Binder replacements in a nanobody against YvoA

The target is the HTH-type transcriptional repressor YvoA from Alphaproteobacteria, possibly a single domain of it: MDDGPNGSLPRYRALANSIARQIEDGALSPGIALPPERALAEQHGVSRVTVRKAMEQLSSRGLIEQRRGAGTFVARRVMQPLSVLTSFSEDVAARGMVAESRLIQSGVGRASPEEVIGLALAPGHPVTRITRLRSADGQPLALEAATVLNEALPDPEQITGSLYAALEARGMRPVRAVQRLTAIAIDAYAANLLDVQAGSPALLITRIGYTAEDRAVEFTRSTFRGDRWDFVTELT

The starting nanobody, numbered sequentially along its chain like the target: QVQLQESGGGLVQAGGSLRLSCAASGSISRYSVWTWYRQAPGKQREWVATMGSKGNIKYASSVEGRFTLSRDNAKNTVYLQMNSLKPEDTAVYYCNLYDLFDYYWGQGTQVTVSS

Modelled complex:
Amino acid sequence: MDDGPNGSLPRYRALANSIARQIEDGALSPGIALPPERALAEQHGVSRVTVRKAMEQLSSRGLIEQRRGAGTFVARRVMQPLSVLTSFSEDVAARGMVAESRLIQSGVGRASPEEVIGLALAPGHPVTRITRLRSADGQPLALEAATVLNEALPDPEQITGSLYAALEARGMRPVRAVQRLTAIAIDAYAANLLDVQAGSPALLITRIGYTAEDRAVEFTRSTFRGDRWDFVTELT
Amino acid sequence: QVQLQESGGGLVQAGGSLRLSCAASGSISRYSVWTWYRQAPGKQREWVATMGSKGNIKYASSVEGRFTLSRDNAKNTVYLQMNSLKPEDTAVYYCNLYDLFDYYWGQGTQVTVSS
Repeated sequence: MDDGPNGSLPRYRALANSIARQIEDGALSPGIALPPERALAEQHGVSRVTVRKAMEQLSSRGLIEQRRGAGTFVARRVMQPLSVLTSFSEDVAARGMVAESRLIQSGVGRASPEEVIGLALAPGHPVTRITRLRSADGQPLALEAATVLNEALPDPEQITGSLYAALEARGMRPVRAVQRLTAIAIDAYAANLLDVQAGSPALLITRIGYTAEDRAVEFTRSTFRGDRWDFVTELT
Repeated sequence: QVQLQESGGGLVQAGGSLRLSCAASGSISRYSVWTWYRQAPGKQREWVATMGSKGNIKYASSVEGRFTLSRDNAKNTVYLQMNSLKPEDTAVYYCNLYDLFDYYWGQGTQVTVSS
């Protein structure tokens, strides 16, 4: 088979690892086109079959994507600026991607102990919950479990787009938030929905959103794929 | 690190009043939420009152109209004024502060209401 010059790796794996390292260290930027397969074969002294195998491996790892008729590109990561309070849909749109959501679960319930404290409610106070699978350009990115004051979203099944847009329609859009970011390993349930292996790295984002009147209206826990979602902030 | 100091507990006759205090040391954000809980012997800890970051207050139905929660921002202190006390109010009262996703607890202060 296609063993590489090192004798211990197939040549397609050596090629894939070389390209992956260039992506990881930033030498190949997200969104940039890779050379055509013929050019890669020439550049690396391998067959076109070997290049195709390497590209298949990189694609299965989420590091590249093919666009029919346009070529092969380094996969674009979705970056969320921490200095501005925006919705998922706004962040995805700012990156030139199409935001999509699938409703997993919704309803009205009684506030849990965590929600009670985070939203400063009485125990058992009614809240509205929405769990959505959030995607960009057809790729699942995050499992979002949002809890809002019941009065801010009495009928959760009527959300057609952004949660923040729905809250704004009732005069309760968050304008400030605090967030905690925590590294986690994805459990089996979330992994299945996010199309990753259980145990894959993720960022757990816990957010409390506040209105202009400093009223806590949103308590959201979101699990983001660590391989496709970055958070960037400028420190001054 | 935030530390909480409760005070103001004691023995009082039914119908009497007490004022509990909970003072925080250290830095507290504008998003802090203060809660009083109480626990009577042999019972589960129960919620008494909560003050949100804007000063919005909620009370358990068993104490509403009798207890008043207030705040002194300059001293990072909340007060629980307890009036018209009943023997059923006898408990250890615990102060909780939730700030920036962390919980802080006081050691508790005993309130005993004799009949």

However plausible they look, all structures and binding effects here are computed predictions, not measurements.

1. Should Y98→F, in the binder's CDR3, go into an affinity-maturation round? Result: Yes, it is predicted to boost binding. The starting design cannot be placed reliably on the target, so Y98 has no contacts to compare. With F98 a pose emerges, and the ring rests against the target's helical I117 and G118 and strand residue I208. Phenylalanine is tyrosine without the hydroxyl, which probably suits this nonpolar patch because a buried hydroxyl needs a hydrogen-bond partner. This design becomes the current lead.

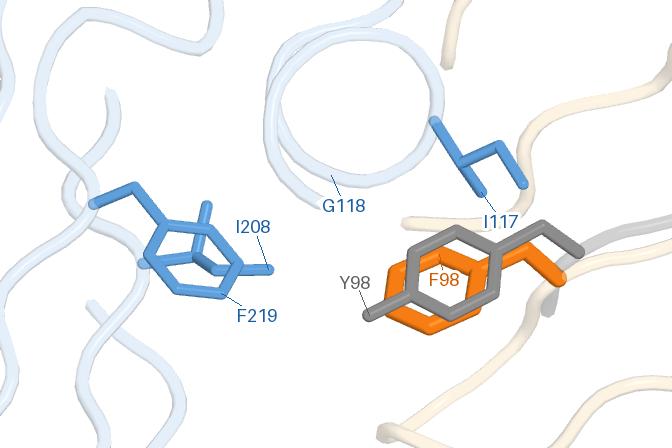
Y98→F beside target residues I117, G118, I208 and F219, with the old side chain gray, the new one orange and the target's residues blue. Here and below, any dashes link polar atoms that lie close in one sampled model; the discussion ignores those that don't recur across predictions.

2. How does N56→T, in CDR2, fare against the target compared with the current lead? Result: It fares about equally in the prediction. N56 only grazes the target's loop residue A120, and T56 has no lasting contact. Elsewhere, binder R30 stops leaning on target R176. Exchanging small polar residues probably matters little where so little contact is at stake. The lead keeps N56.

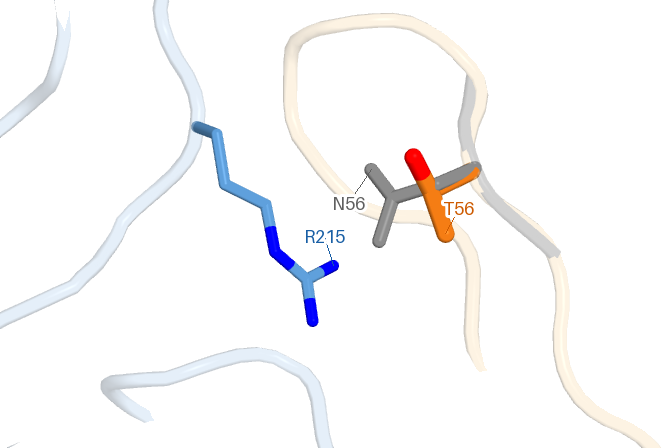
N56→T near target R215, with the old binder laid onto the new pose.

3. Could D102→E, in CDR3, give the binder a tighter hold on the target? Result: Yes, the modelled hold is tighter. D102 forms a salt bridge with R180 on a target strand, whereas glutamate, with the same charge on a longer side chain, only brushes it. Binder L100 also loses a backbone hydrogen bond to R180, and binder R30 loses its packing against target R176. These losses do not explain the gain, though they suggest that this salt bridge is dispensable. E102 joins F98 in the current lead.

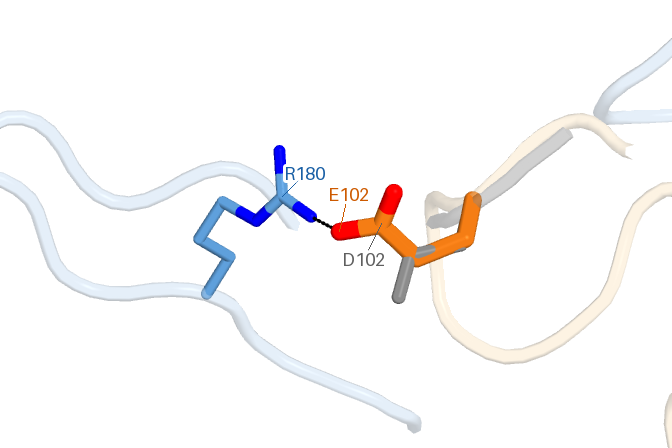
D102→E beside target R180.

4. How would you rate F101→W, in CDR3: helps, hurts or neutral? Result: It hurts predicted binding. F101 lies across the target's strand residues V178, Q179, R180, T206 and I208, and makes a backbone hydrogen bond to R180. W101 keeps that bond but trades V178 and Q179 for R207 and F219. Binder Y31 and K54 also gain contacts, with target R176 and E213 respectively. The larger ring probably fits this site less well, and touching new residues does not make up for it. F101 stays.

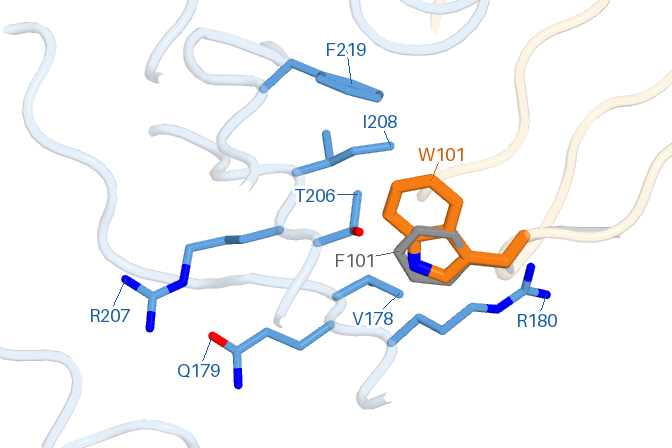
F101→W among target V178, Q179, R180, T206, R207, I208 and F219, with the old binder laid onto the new pose.

5. Is the effect of F98→L, in CDR3, on affinity positive, negative or null? Result: Strongly negative, as computed. F98 sits against target I117, G118 and I208, while the leucine design has no dependable pose. Leucine is also nonpolar, but it is smaller and branched. Taken with the starting tyrosine, this suggests that the patch needs both a flat ring and the absence of a polar tip. F98 stays.

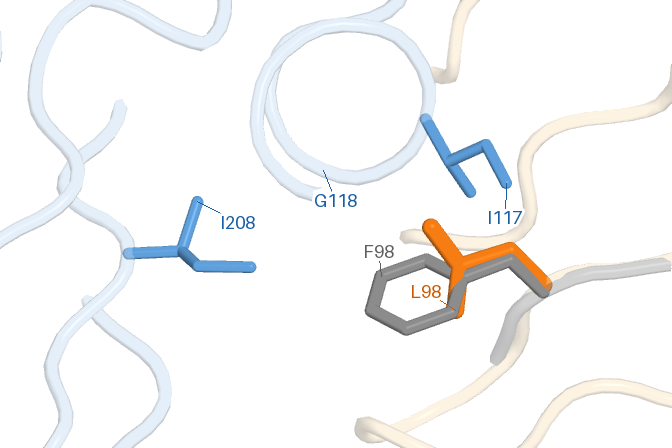
F98→L beside target I117, G118 and I208, with the variant laid onto the earlier design's pose.

6. Should R30→Q, in CDR1, go into an affinity-maturation round? Result: No, it is expected to undermine binding severely. R30 forms a salt bridge with the target's loop residue D214, while lying close to the like-charged target R176. Neutral glutamine would remove both the attraction and the repulsion, and with it the binder's position becomes uncertain. The likely reading is that the pairing with D214 is worth more than the nearby positive charge costs. The lead keeps R30.

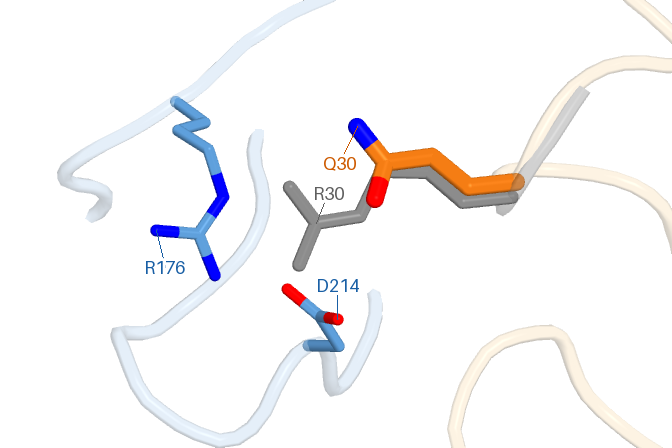
R30→Q near target R176 and D214, with the variant laid onto the earlier design's pose.

7. How does a design with T50→I in CDR2 and Y103→A in CDR3 fare compared with the current lead? Result: It fares worse in the prediction. Threonine and isoleucine at 50 both meet target A120. Y103 rests on target I117, a contact that the short alanine does not keep. Binder F98 also loses touch with target G118, while binder R30 settles against target R176. Thinner coverage of the target's helix may contribute, as may extra bulk at 50, but the replacements cannot be judged separately. Neither is carried forward.

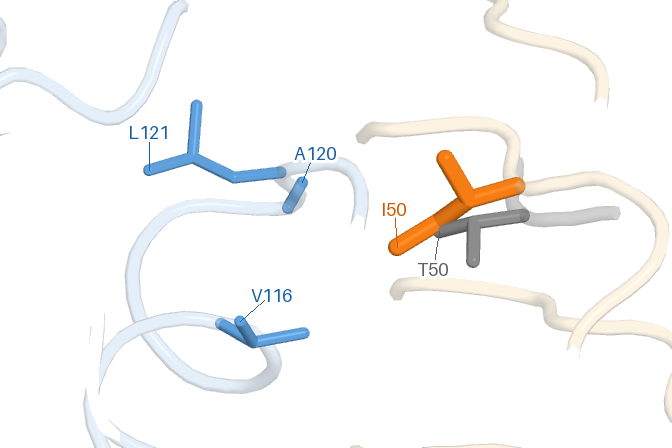
T50→I beside target V116, A120 and L121.

8. Could K54→A, in CDR2, give the binder a tighter hold on the target? Result: Yes, the modelled hold is much tighter. K54 lies against target D214 without forming a salt bridge. With A54, the binder's backbone hydrogen-bonds to the backbone of D214, and the alanine nestles against target R215. Removing a long, flexible, positive side chain next to an arginine plausibly lets the binder and target loops sit closer together. A54 enters the current lead.

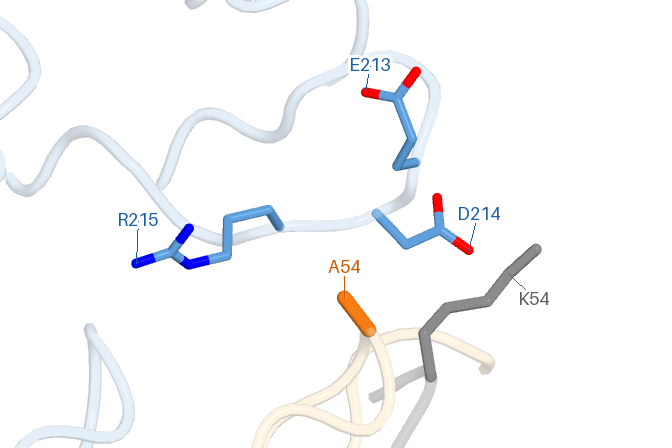
K54→A beside target E213, D214 and R215.

9. How would you rate K58→Y in CDR2 together with Y103→Q in CDR3: helps, hurts or neutral? Result: The pair helps predicted binding. K58 only skims target A120 and A122, whereas Y58 lies against L121, A122 and H125 and hydrogen-bonds to R215. Binder N56 gains a hydrogen bond to the backbone of target A120. Meanwhile, Q103 retains only a trace of the tyrosine's contact with target I117. A ring with a polar tip seems well suited to position 58 and is the likelier source of the gain, though neither replacement is tested alone. Both enter the current lead.

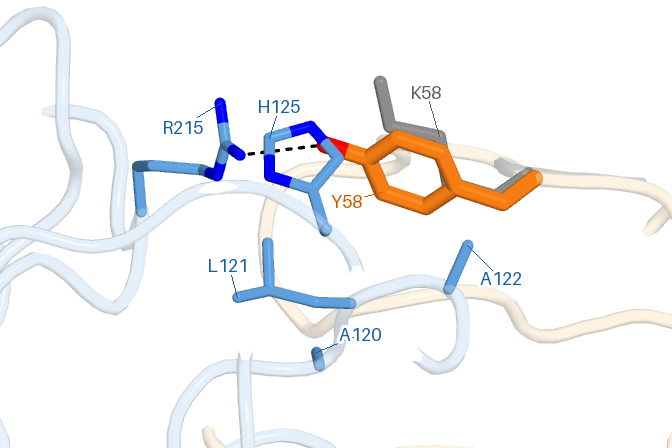
K58→Y beside target A120, L121, A122, H125 and R215.

10. Is the effect of F98→R, in CDR3, on affinity positive, negative or null? Result: The predicted effect is strongly negative. In the current lead, F98 sits against target I117 and I208. With arginine, no trustworthy pose is found. Placing a charge between these isoleucines would probably mean shedding water with no partner in return, which fits the preference for a nonpolar ring inferred from tyrosine and leucine. F98 stays.

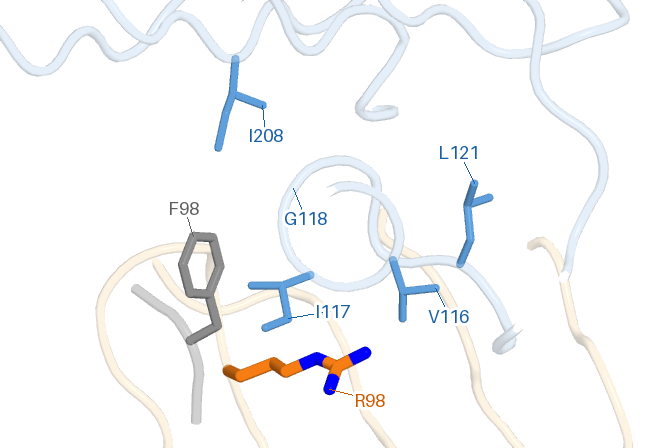
F98→R among target V116, I117, G118, L121 and I208.

11. Should R30→P and Y31→K, both in CDR1, go into an affinity-maturation round together? Result: No, they are predicted to undermine binding. P30 gives up the salt bridge to target D214 and makes no stable contact. Y31 covers target V178 and Y210, while K31 keeps Y210, loses V178 and brings a positive charge near target R176. Binder F101 picks up a contact with target R207. The lost bridge and the lost ring could each contribute. A pose survives here, so this later lead does not strictly need the bridge to dock. Neither replacement is kept.

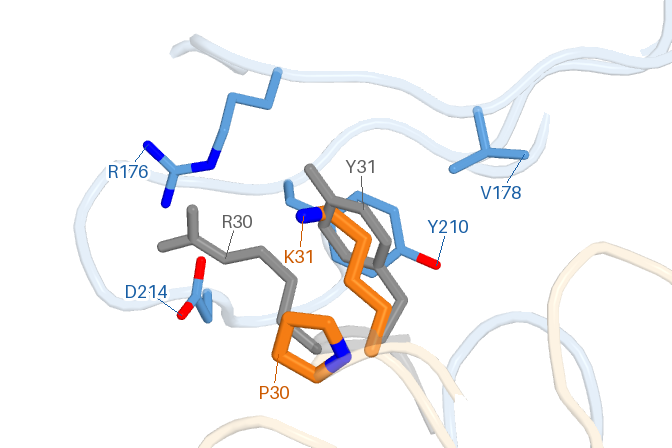
R30→P and Y31→K beside target R176, V178, Y210 and D214.

12. How does a design with S53→G and A54→Y, both in CDR2, fare compared with the current lead? Result: It fares worse, as modelled. S53 hydrogen-bonds to the backbone of target D214, which glycine, lacking a hydroxyl, only grazes. A54 touches target R215, and Y54 reaches E213 as well. However, binder N56 loses its contact with R215, and binder Y58 loses its hydrogen bond to it. Bulk at 54 may disturb the fit, in line with alanine outdoing lysine, but the missing serine could equally be responsible. S53 and A54 stay.

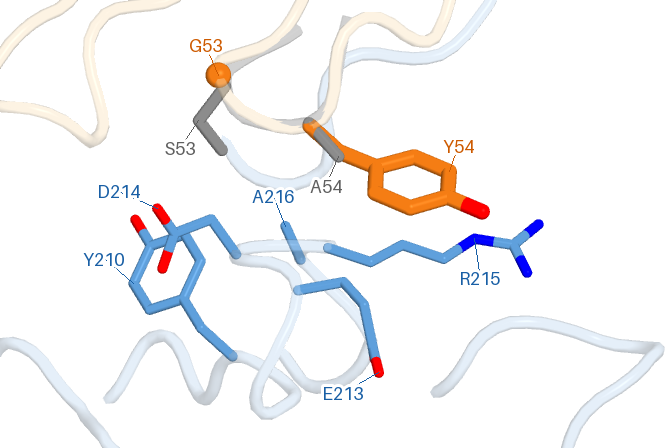
S53→G and A54→Y beside target Y210, E213, D214, R215 and A216.

13. Could N56→E, in CDR2, give the binder a tighter hold on the target? Result: No, the predicted hold stays similar. N56 now hydrogen-bonds to the backbone of target A120 and leans on target R215. E56 still touches R215 and forms a salt bridge with it, but loses the bond to A120. One polar interaction appears to offset the other, and the earlier threonine also suggests a tolerant position. The lead keeps N56.

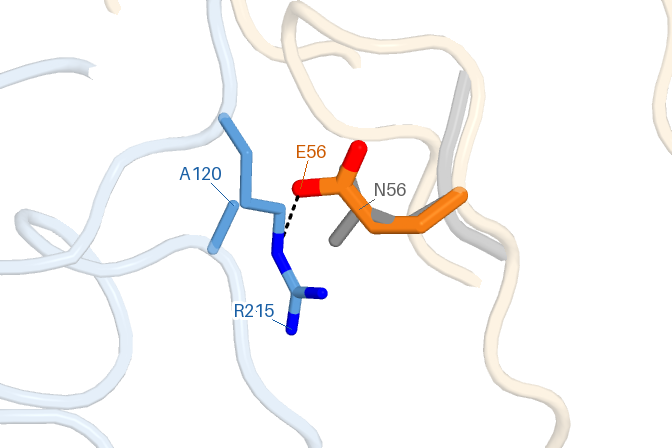
N56→E beside target A120 and R215.

14. How would you rate S53→W in CDR2 together with F101→Y in CDR3: helps, hurts or neutral? Result: The pair badly hurts predicted binding. In the lead, S53 bonds to the backbone of target D214, and F101 covers the target's strands around V178, R180 and I208. The new design cannot be positioned with confidence, so its contacts are unknown. Tryptophan may crowd the D214 loop, and tyrosine may bury an unpaired hydroxyl, but either or both could be at fault. Neither is kept.

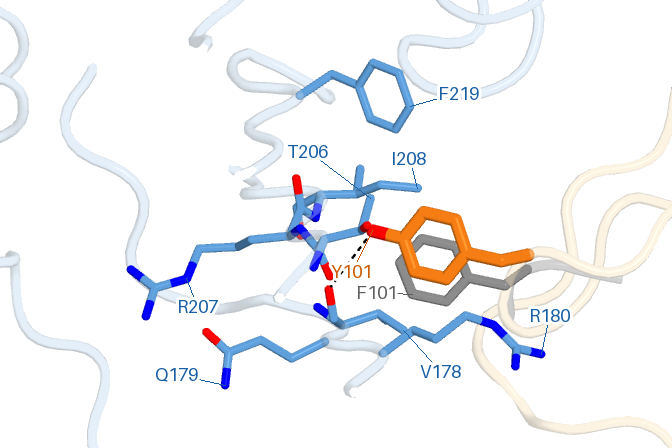
F101→Y among target V178, Q179, R180, T206, R207, I208 and F219.

The best design overall is design 9, which carries K54→A, K58→Y, Y98→F, D102→E and Y103→Q. It has a confidently modelled interface and is predicted to bind far better than the starting nanobody.

Its sequence is: QVQLQESGGGLVQAGGSLRLSCAASGSISRYSVWTWYRQAPGKQREWVATMGSAGNIYYASSVEGRFTLSRDNAKNTVYLQMNSLKPEDTAVYYCNLFDLFEQYWGQGTQVTVSS

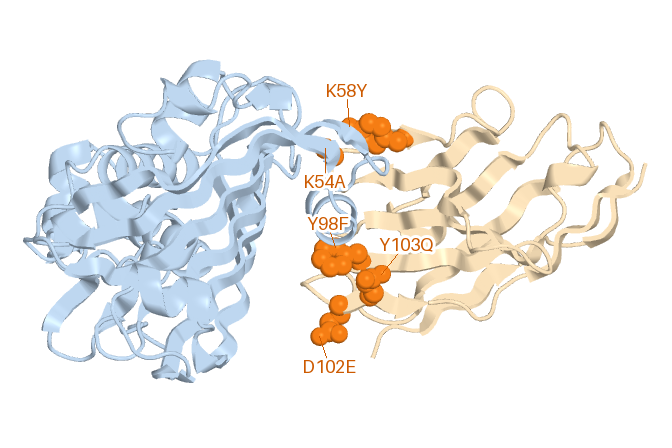
The whole final complex, with the target pale blue, the binder pale orange and the side chains that differ from the start as orange spheres.

Against this target, the predictions favor phenylalanine at two CDR3 positions. Binder F98 meets target I117 and I208, where tyrosine, leucine and arginine all do worse. Binder F101 spans the strands around target V178, R180, T206 and I208, where tryptophan is less suitable. Binder L100 and Y31 add nonpolar cover over target V178, and Y31 also reaches Y210.

At the target's D214–R215 loop, the predictions favor arginine at binder position 30 for the salt bridge and a small residue at 54. They also retain serine at 53 for its hydrogen bond, although that position is never changed alone. Along target A120 to H125, the favored design has tyrosine at 58, supported by binder V33, T50 and the framework residue W47.

Binder position 56 accepts several polar side chains, and at 102 glutamate is preferred to aspartate despite losing a salt bridge. The predictions argue against polarity or loss of the ring at 98, a larger ring at 101, removing the charge at 30, and probably bulk at 53 or 54.